Side-chain changes in a minibinder against bacterial glutaredoxin

The target is a bacterial glutaredoxin: MSDTLELYYMPTCPFCRRVLNYMEVHNIDIPRHDITSEPTARTTLEEQGGKMQVPCLFINGKPLFESDDIITFLETAFHVNDEGDQSIQDVVQTEAGD

The starting minibinder is: SKNSGKPISEKKIRRVVKIIMKFIKKHGYMHYADEMEERWFEAYKELFGDDADALKEYLKEAAEKLPKFKEVYDELMKIIN

The two are predicted to dock like this:
């Protein structure tokens, strides 16, 4: 089973920044929606998430709030502590900078 | 080195966060903004410490992505600078 993941965030939220930094450091590429710049994102968050709170990770349409819980999910889902996958990705990104 | 920038005090970080939370409440971006102010203050301290340049860059990026944030951007920069 593959998960459909979408992150909802906004630029001034420090907890959103924690999640975004985590994703960047670990090369996690999830579609992300800025609720302050995308009117449909704001509506989706309130209607599907049930509250205007960020960060929110939608997992197959179900909202997960709280940056600590989101990071824990990402750690498991993307095998962040699996050395093989991370090592391969890091090497590829370094070479691509050529 | 990294200490060449002017450090930002905790009092100034709190002022920055208060202005941002007021802005967020004004525009309805978060329904619980008043209840979150202290948590945001602590998180800003954790993210930026006393690194004024890092905080300025973060807020500059926010102003680029959120045009309405320019309503408070100059005031925030005056506090940090």
């Amino acid at each position: 089973m593959s998960d459909t993941l979408e992150l909802y965030y906004m630029p001034t939220c420090p907890f959103c920044r924690r999640v975004l930094n985590y994703m960047e450091v670990h090369n996690i590429d999830i579609p992300r929606h800025d609720i302050t710049s995308e009117p449909t994102a704001r509506t989706t968050l309130e209607e599907q998430g049930g509250k205007m709170q960020v960060p929110c990770l939608f997992i197959n349409g179900k909202p997960l709030f709280e940056s600590d819980d989101i990071i824990t999910f990402l750690e498991t889902a993307f095998h962040v502590n699996d050395e093989g996958d991370q090592s391969i990705q890091d090497v590829v990104q370094t070479e691509a900078g050529d | 080195s990294k200490n060449s920038g002017k450090p930002i005090s905790e009092k100034k970080i709190r002022r920055v966060v208060k202005i941002i939370m007021k802005f967020i409440k004004k525009h309805g971006y978060m329904h619980y903004a008043d209840e979150m102010e202290e948590r945001w203050f602590e998180a800003y301290k954790e993210l930026f410490g006393d690194d004024a340049d890092a905080l300025k860059e973060y807020l500059k990026e926010a102003a680029e992505k959120l045009p309405k944030f320019k309503e408070v951007y100059d005031e925030l920069m005056k506090i940090i600078n």

Every structure and every effect on binding described here is computed, and none has been measured.

The first design makes the change W40→I in the binder's second helix, and predicted affinity falls relative to the starting sequence, which is our reference for now. The tryptophan lies across the target's M10, T12, C13, P14 and F15, where a loop runs into a helix. Isoleucine reaches only P14 and F15, and the binder's Y44 loses its hydrogen bond to the backbone of target T12. New contacts form elsewhere, but they apparently cannot make up for the broad indole ring.

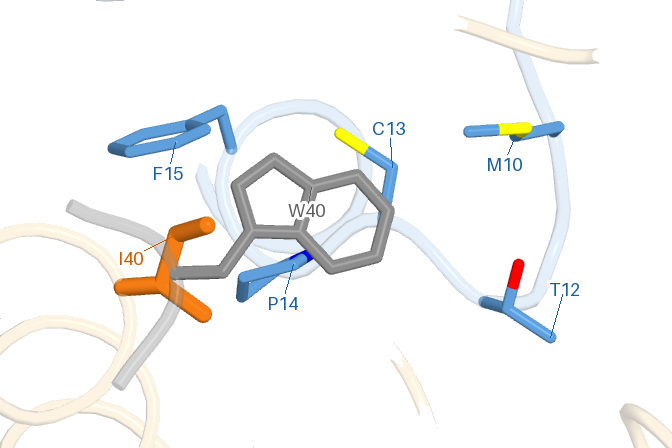
W40→I beside target M10, T12, C13, P14 and F15, with the old side chain in gray, the new one in orange and target residues in blue. The close-ups each come from a single predicted structure, whose polar contacts are dashed; the text counts only contacts that most of the models share.

On the same helix, E35→K leaves predicted affinity about where it was. Neither side chain makes a lasting contact with the target, which probably explains why reversing the charge matters so little. The reference keeps E35.

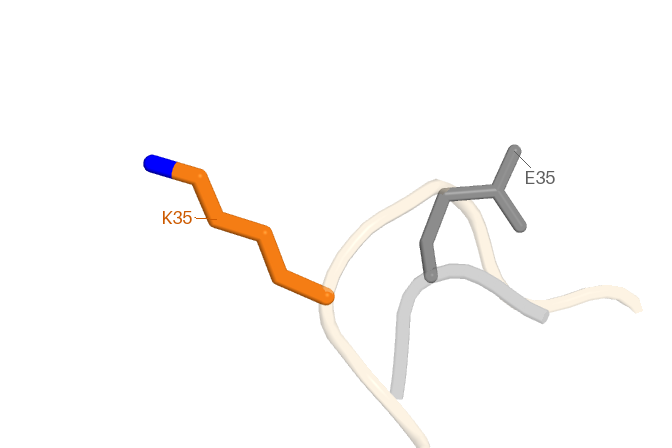
E35→K, with the old binder laid onto the new pose and no target residue near enough to draw.

The opposite charge reversal one turn along, R39→E, is expected to hurt. Arginine rests against the target's F15 and forms a salt bridge with its E66. Glutamate still meets F15, but a carboxylate cannot pair with another carboxylate in this way, so the lost bridge is the likely cost.

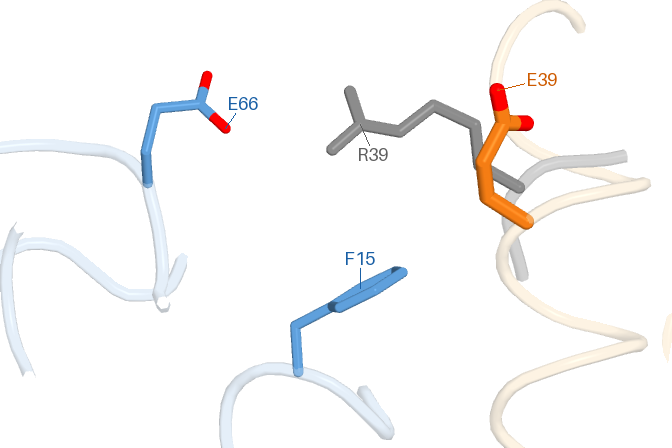
R39→E with target F15 and E66.

With L47→Y, further down the second helix, the design underperforms in silico. Leucine sits against the target's P14 and R17, whereas tyrosine leaves P14 and only grazes R17. The long, rigid ring seems unable to settle where the leucine does.

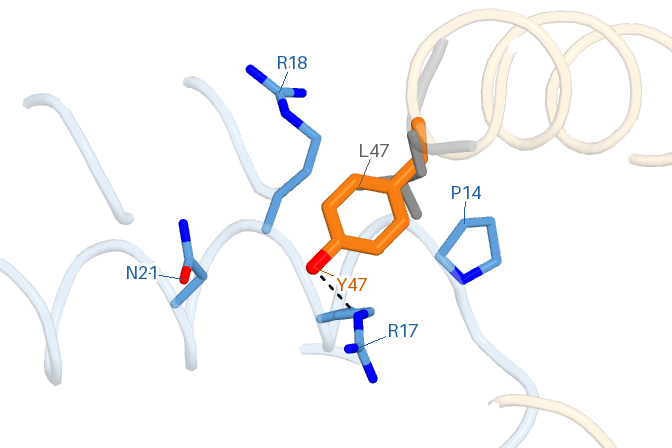
L47→Y near target P14, R17, R18 and N21.

Next comes L66→M, in the loop between the binder's third and fourth helices, and predicted affinity rises. Leucine touches only the target's T36; methionine keeps that contact and extends to P11 and T12, plausibly because it is longer and unbranched. Elsewhere, binder K65 comes against target P11, and binder E46 forms a salt bridge with target R18. This design becomes the reference.

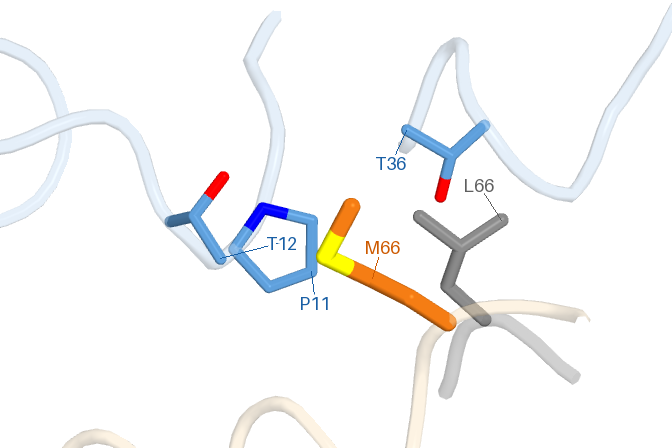
L66→M with target P11, T12 and T36.

The predicted effect of A62→Y, in the third helix, is strongly negative. In the reference the alanine just brushes the target's P11 and T12, and tyrosine makes fuller contact with both. However, the binder's K65 and M66 come off P11, and its Y58 loses a hydrogen bond to the backbone of target C13. I read this as crowding, with the ring gaining its contacts at its neighbours' expense.

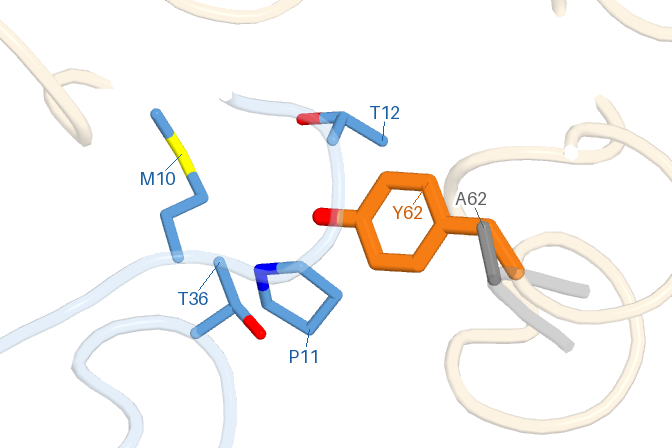
A62→Y among target M10, P11, T12 and T36.

In the first helix, I24→F makes predicted affinity fall sharply. Isoleucine contacts the target's M10, and phenylalanine spreads further to T12 and C13. At the same time, binder W40 loses M10 and T12, and binder I20 loses T12. The added ring appears to compete for a surface that the tryptophan already covers well.

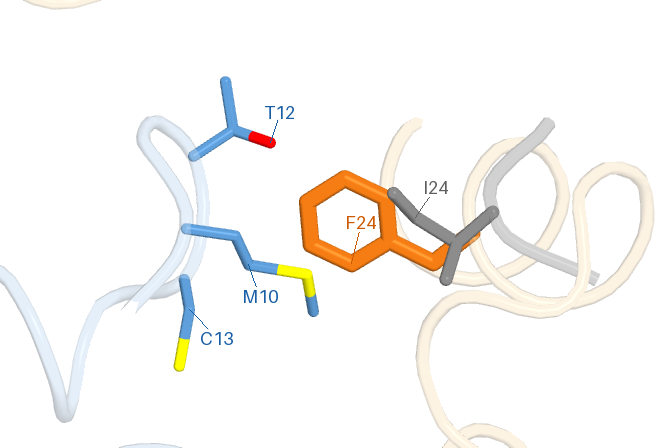
I24→F with target M10, T12 and C13.

Back at position 47, a design with L47→Q outperforms the reference in silico. Glutamine preserves leucine's contacts with the target's P14 and R17 while adding hydrogen bonds to the P14 backbone and to R17. An amide can both donate and accept, which probably suits a spot where nonpolar surface adjoins polar groups. Binder M36 also meets target F15 and binder F48 meets R17, although binder Y58 gives up its hydrogen bond to the backbone of target P11. The reference now carries both Q47 and M66.

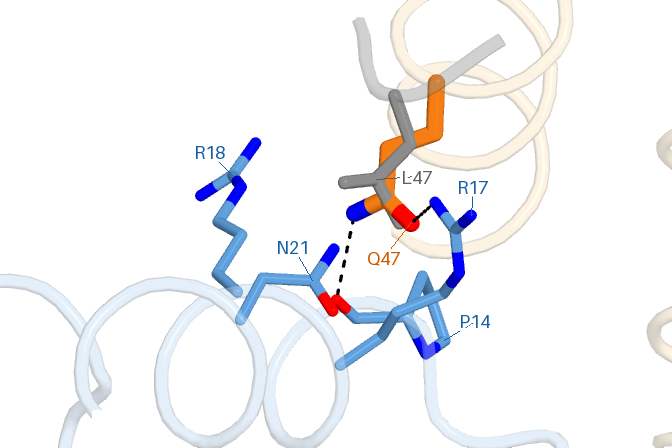
L47→Q near target P14, R17, R18 and N21.

M36→Q, in the second helix, is essentially neutral in silico. Methionine leans on the target's F15, and glutamine finds no stable partner. That contact looks dispensable, perhaps because the binder's R39, W40 and A43 also cover F15. M36 stays.

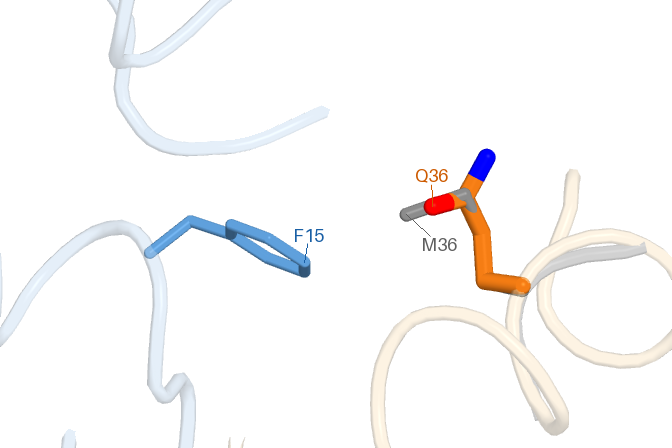
M36→Q beside target F15.

Predicted affinity holds about level with H31→V, in the loop after the first helix. Histidine lies against the target's M52, while valine engages it through a hydrogen bond between the two backbones. Contacts from binder Y29 to target M10 and from binder M36 to target F15 drop away. Gains and losses may simply cancel, and the change is not carried forward.

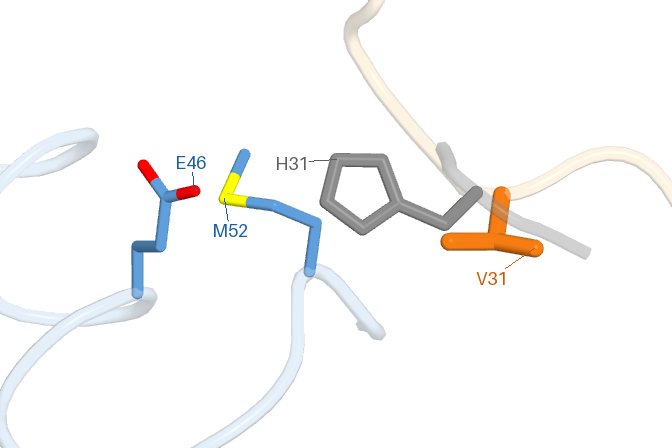
H31→V with target E46 and M52.

The design with Y58→W, in the third helix, performs much like the reference in silico. Tyrosine hydrogen-bonds to the target backbone at T12 and C13 and lies against T12 and R17. Tryptophan loses those bonds but contacts T12, C13 and R17, so its larger surface may compensate. The reference retains Y58.

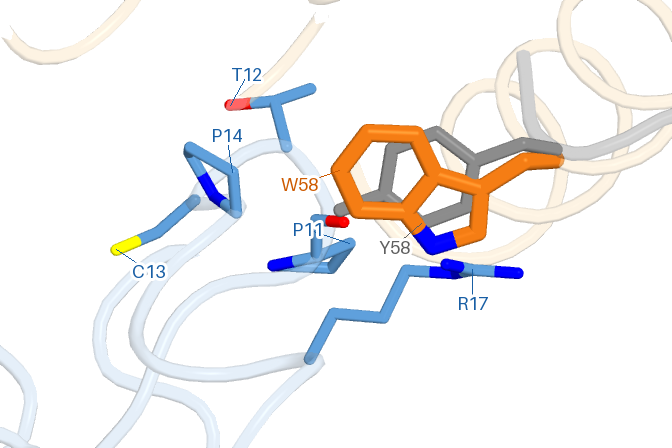
Y58→W among target P11, T12, C13, P14 and R17.

At position 66, M66→N has a negative predicted effect. In the current reference, methionine spans the target's P11 and T36, while the shorter, polar asparagine scarcely reaches T36. Binder W40 also loses target M10, and binder M36 and R39 come away from target F15. Together with the leucine result, this suggests that the position needs nonpolar reach.

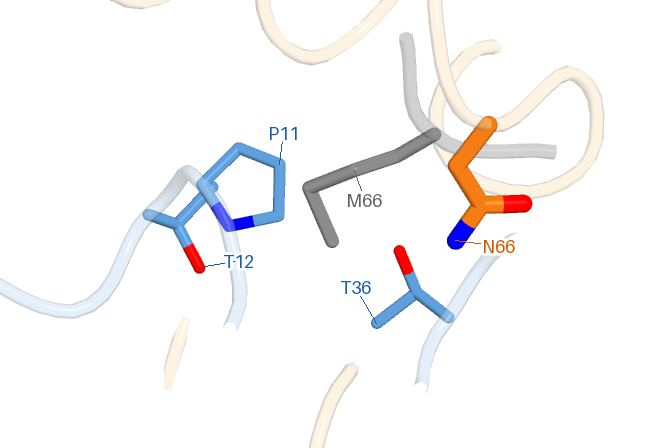
M66→N with target P11, T12 and T36.

G28→E, in the loop after the first helix, is expected neither to help nor to hurt. Both residues hydrogen-bond to the target's R42 through their backbone, an interaction that needs no side chain. The added carboxylate forms no salt bridge with that arginine, and glycine remains in the reference.

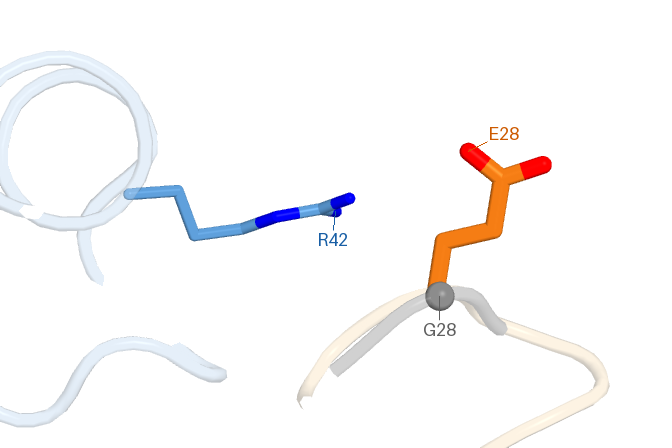
G28→E beside target R42.

When the second helix takes Y44→Q, the design underperforms in silico by a wide margin. Tyrosine lies against the target's P14 and hydrogen-bonds to the backbone of T12. Glutamine loses the bond and hardly meets P14, and binder M36 and R39 lose target F15. The ring probably does two jobs, covering the proline and holding a hydroxyl at a distance that glutamine cannot match.

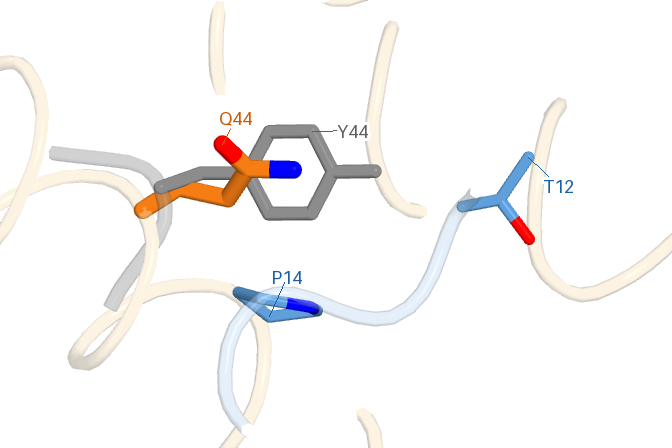
Y44→Q with target T12 and P14.

Predicted affinity falls with Q47→R. Arginine still lies along the target's R17, but the P14 contact and glutamine's hydrogen bonds are gone. Binder F48 also leaves R17, and binder K65 ends up near that like charge. Repulsion may contribute, though uncharged tyrosine also fared poorly here, so the loss of P14 is the more general explanation.

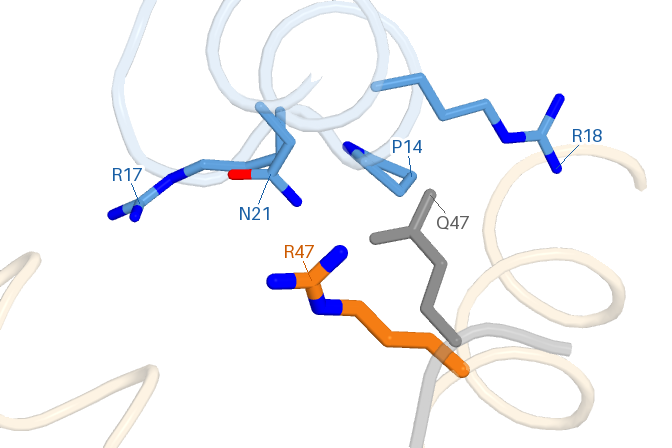
Q47→R near target P14, R17, R18 and N21.

Q47→W, at the same position, is also expected to hurt. The indole contacts the target's R17 and R18, but it too abandons P14 and replaces none of the amide's hydrogen bonds. Tyrosine, arginine and tryptophan all seem too large to sit beside the proline as leucine and glutamine do.

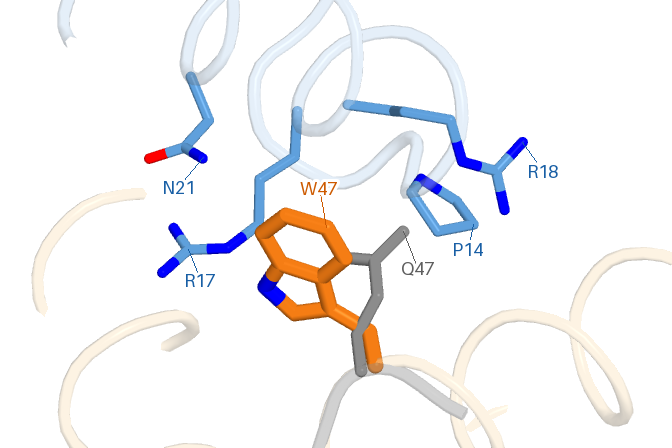
Q47→W near target P14, R17, R18 and N21.

A design with W40→Y underperforms the reference in silico. Tyrosine holds on to the target's C13, P14 and F15 but misses M10 and T12, and binder I20 loses T12 as well. Since isoleucine also misses those residues, the breadth of the indole appears to matter beyond its being aromatic or hydrophobic.

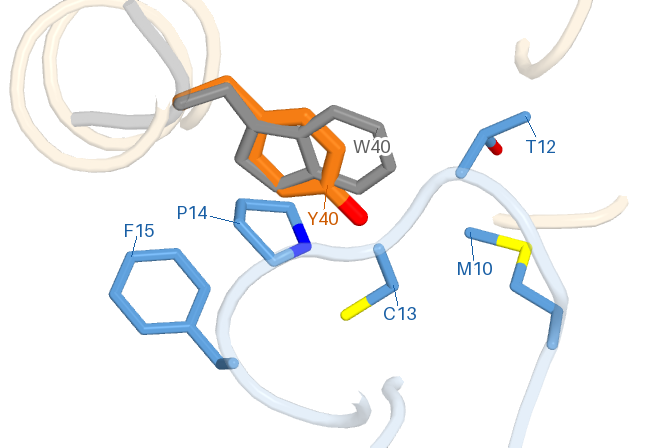
W40→Y beside target M10, T12, C13, P14 and F15.

The best design overall combines L47→Q and L66→M. It far outperforms the starting binder in silico, and its interface is predicted with confidence.

Its sequence is: SKNSGKPISEKKIRRVVKIIMKFIKKHGYMHYADEMEERWFEAYKEQFGDDADALKEYLKEAAEKMPKFKEVYDELMKIIN

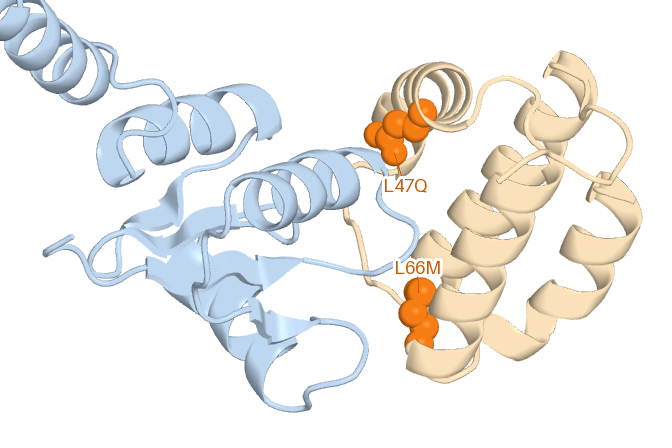
The whole final complex, with the target in pale blue, the binder in pale orange and the side chains changed by L47→Q and L66→M as orange spheres.

For this target, the predictions favor a binder that closely covers the stretch from M10 to R17 and offers hydrogen bonds to its exposed backbone. The binder's second helix carries much of that interface. It does best with tryptophan at 40 to span target M10 and T12 through F15, tyrosine at 44 to cover P14 and reach the T12 backbone, arginine at 39 to pair with target E66, and glutamine at 47 to touch and hydrogen-bond with both P14 and R17. Outside that helix, the predictions favor a long, flexible, nonpolar residue such as methionine at 66, bridging target P11 and T36, and they accept either tyrosine or tryptophan at 58.

Binder positions 28, 31, 35 and 36 tolerate the changes tried. The predictions argue against aromatic bulk at 24 or 62, large side chains at 47, a negative charge at 39, and shorter side chains at 40, 44 or 66. A side chain that touches more of the target can still lower predicted affinity, so judge each change also by what its neighbours lose.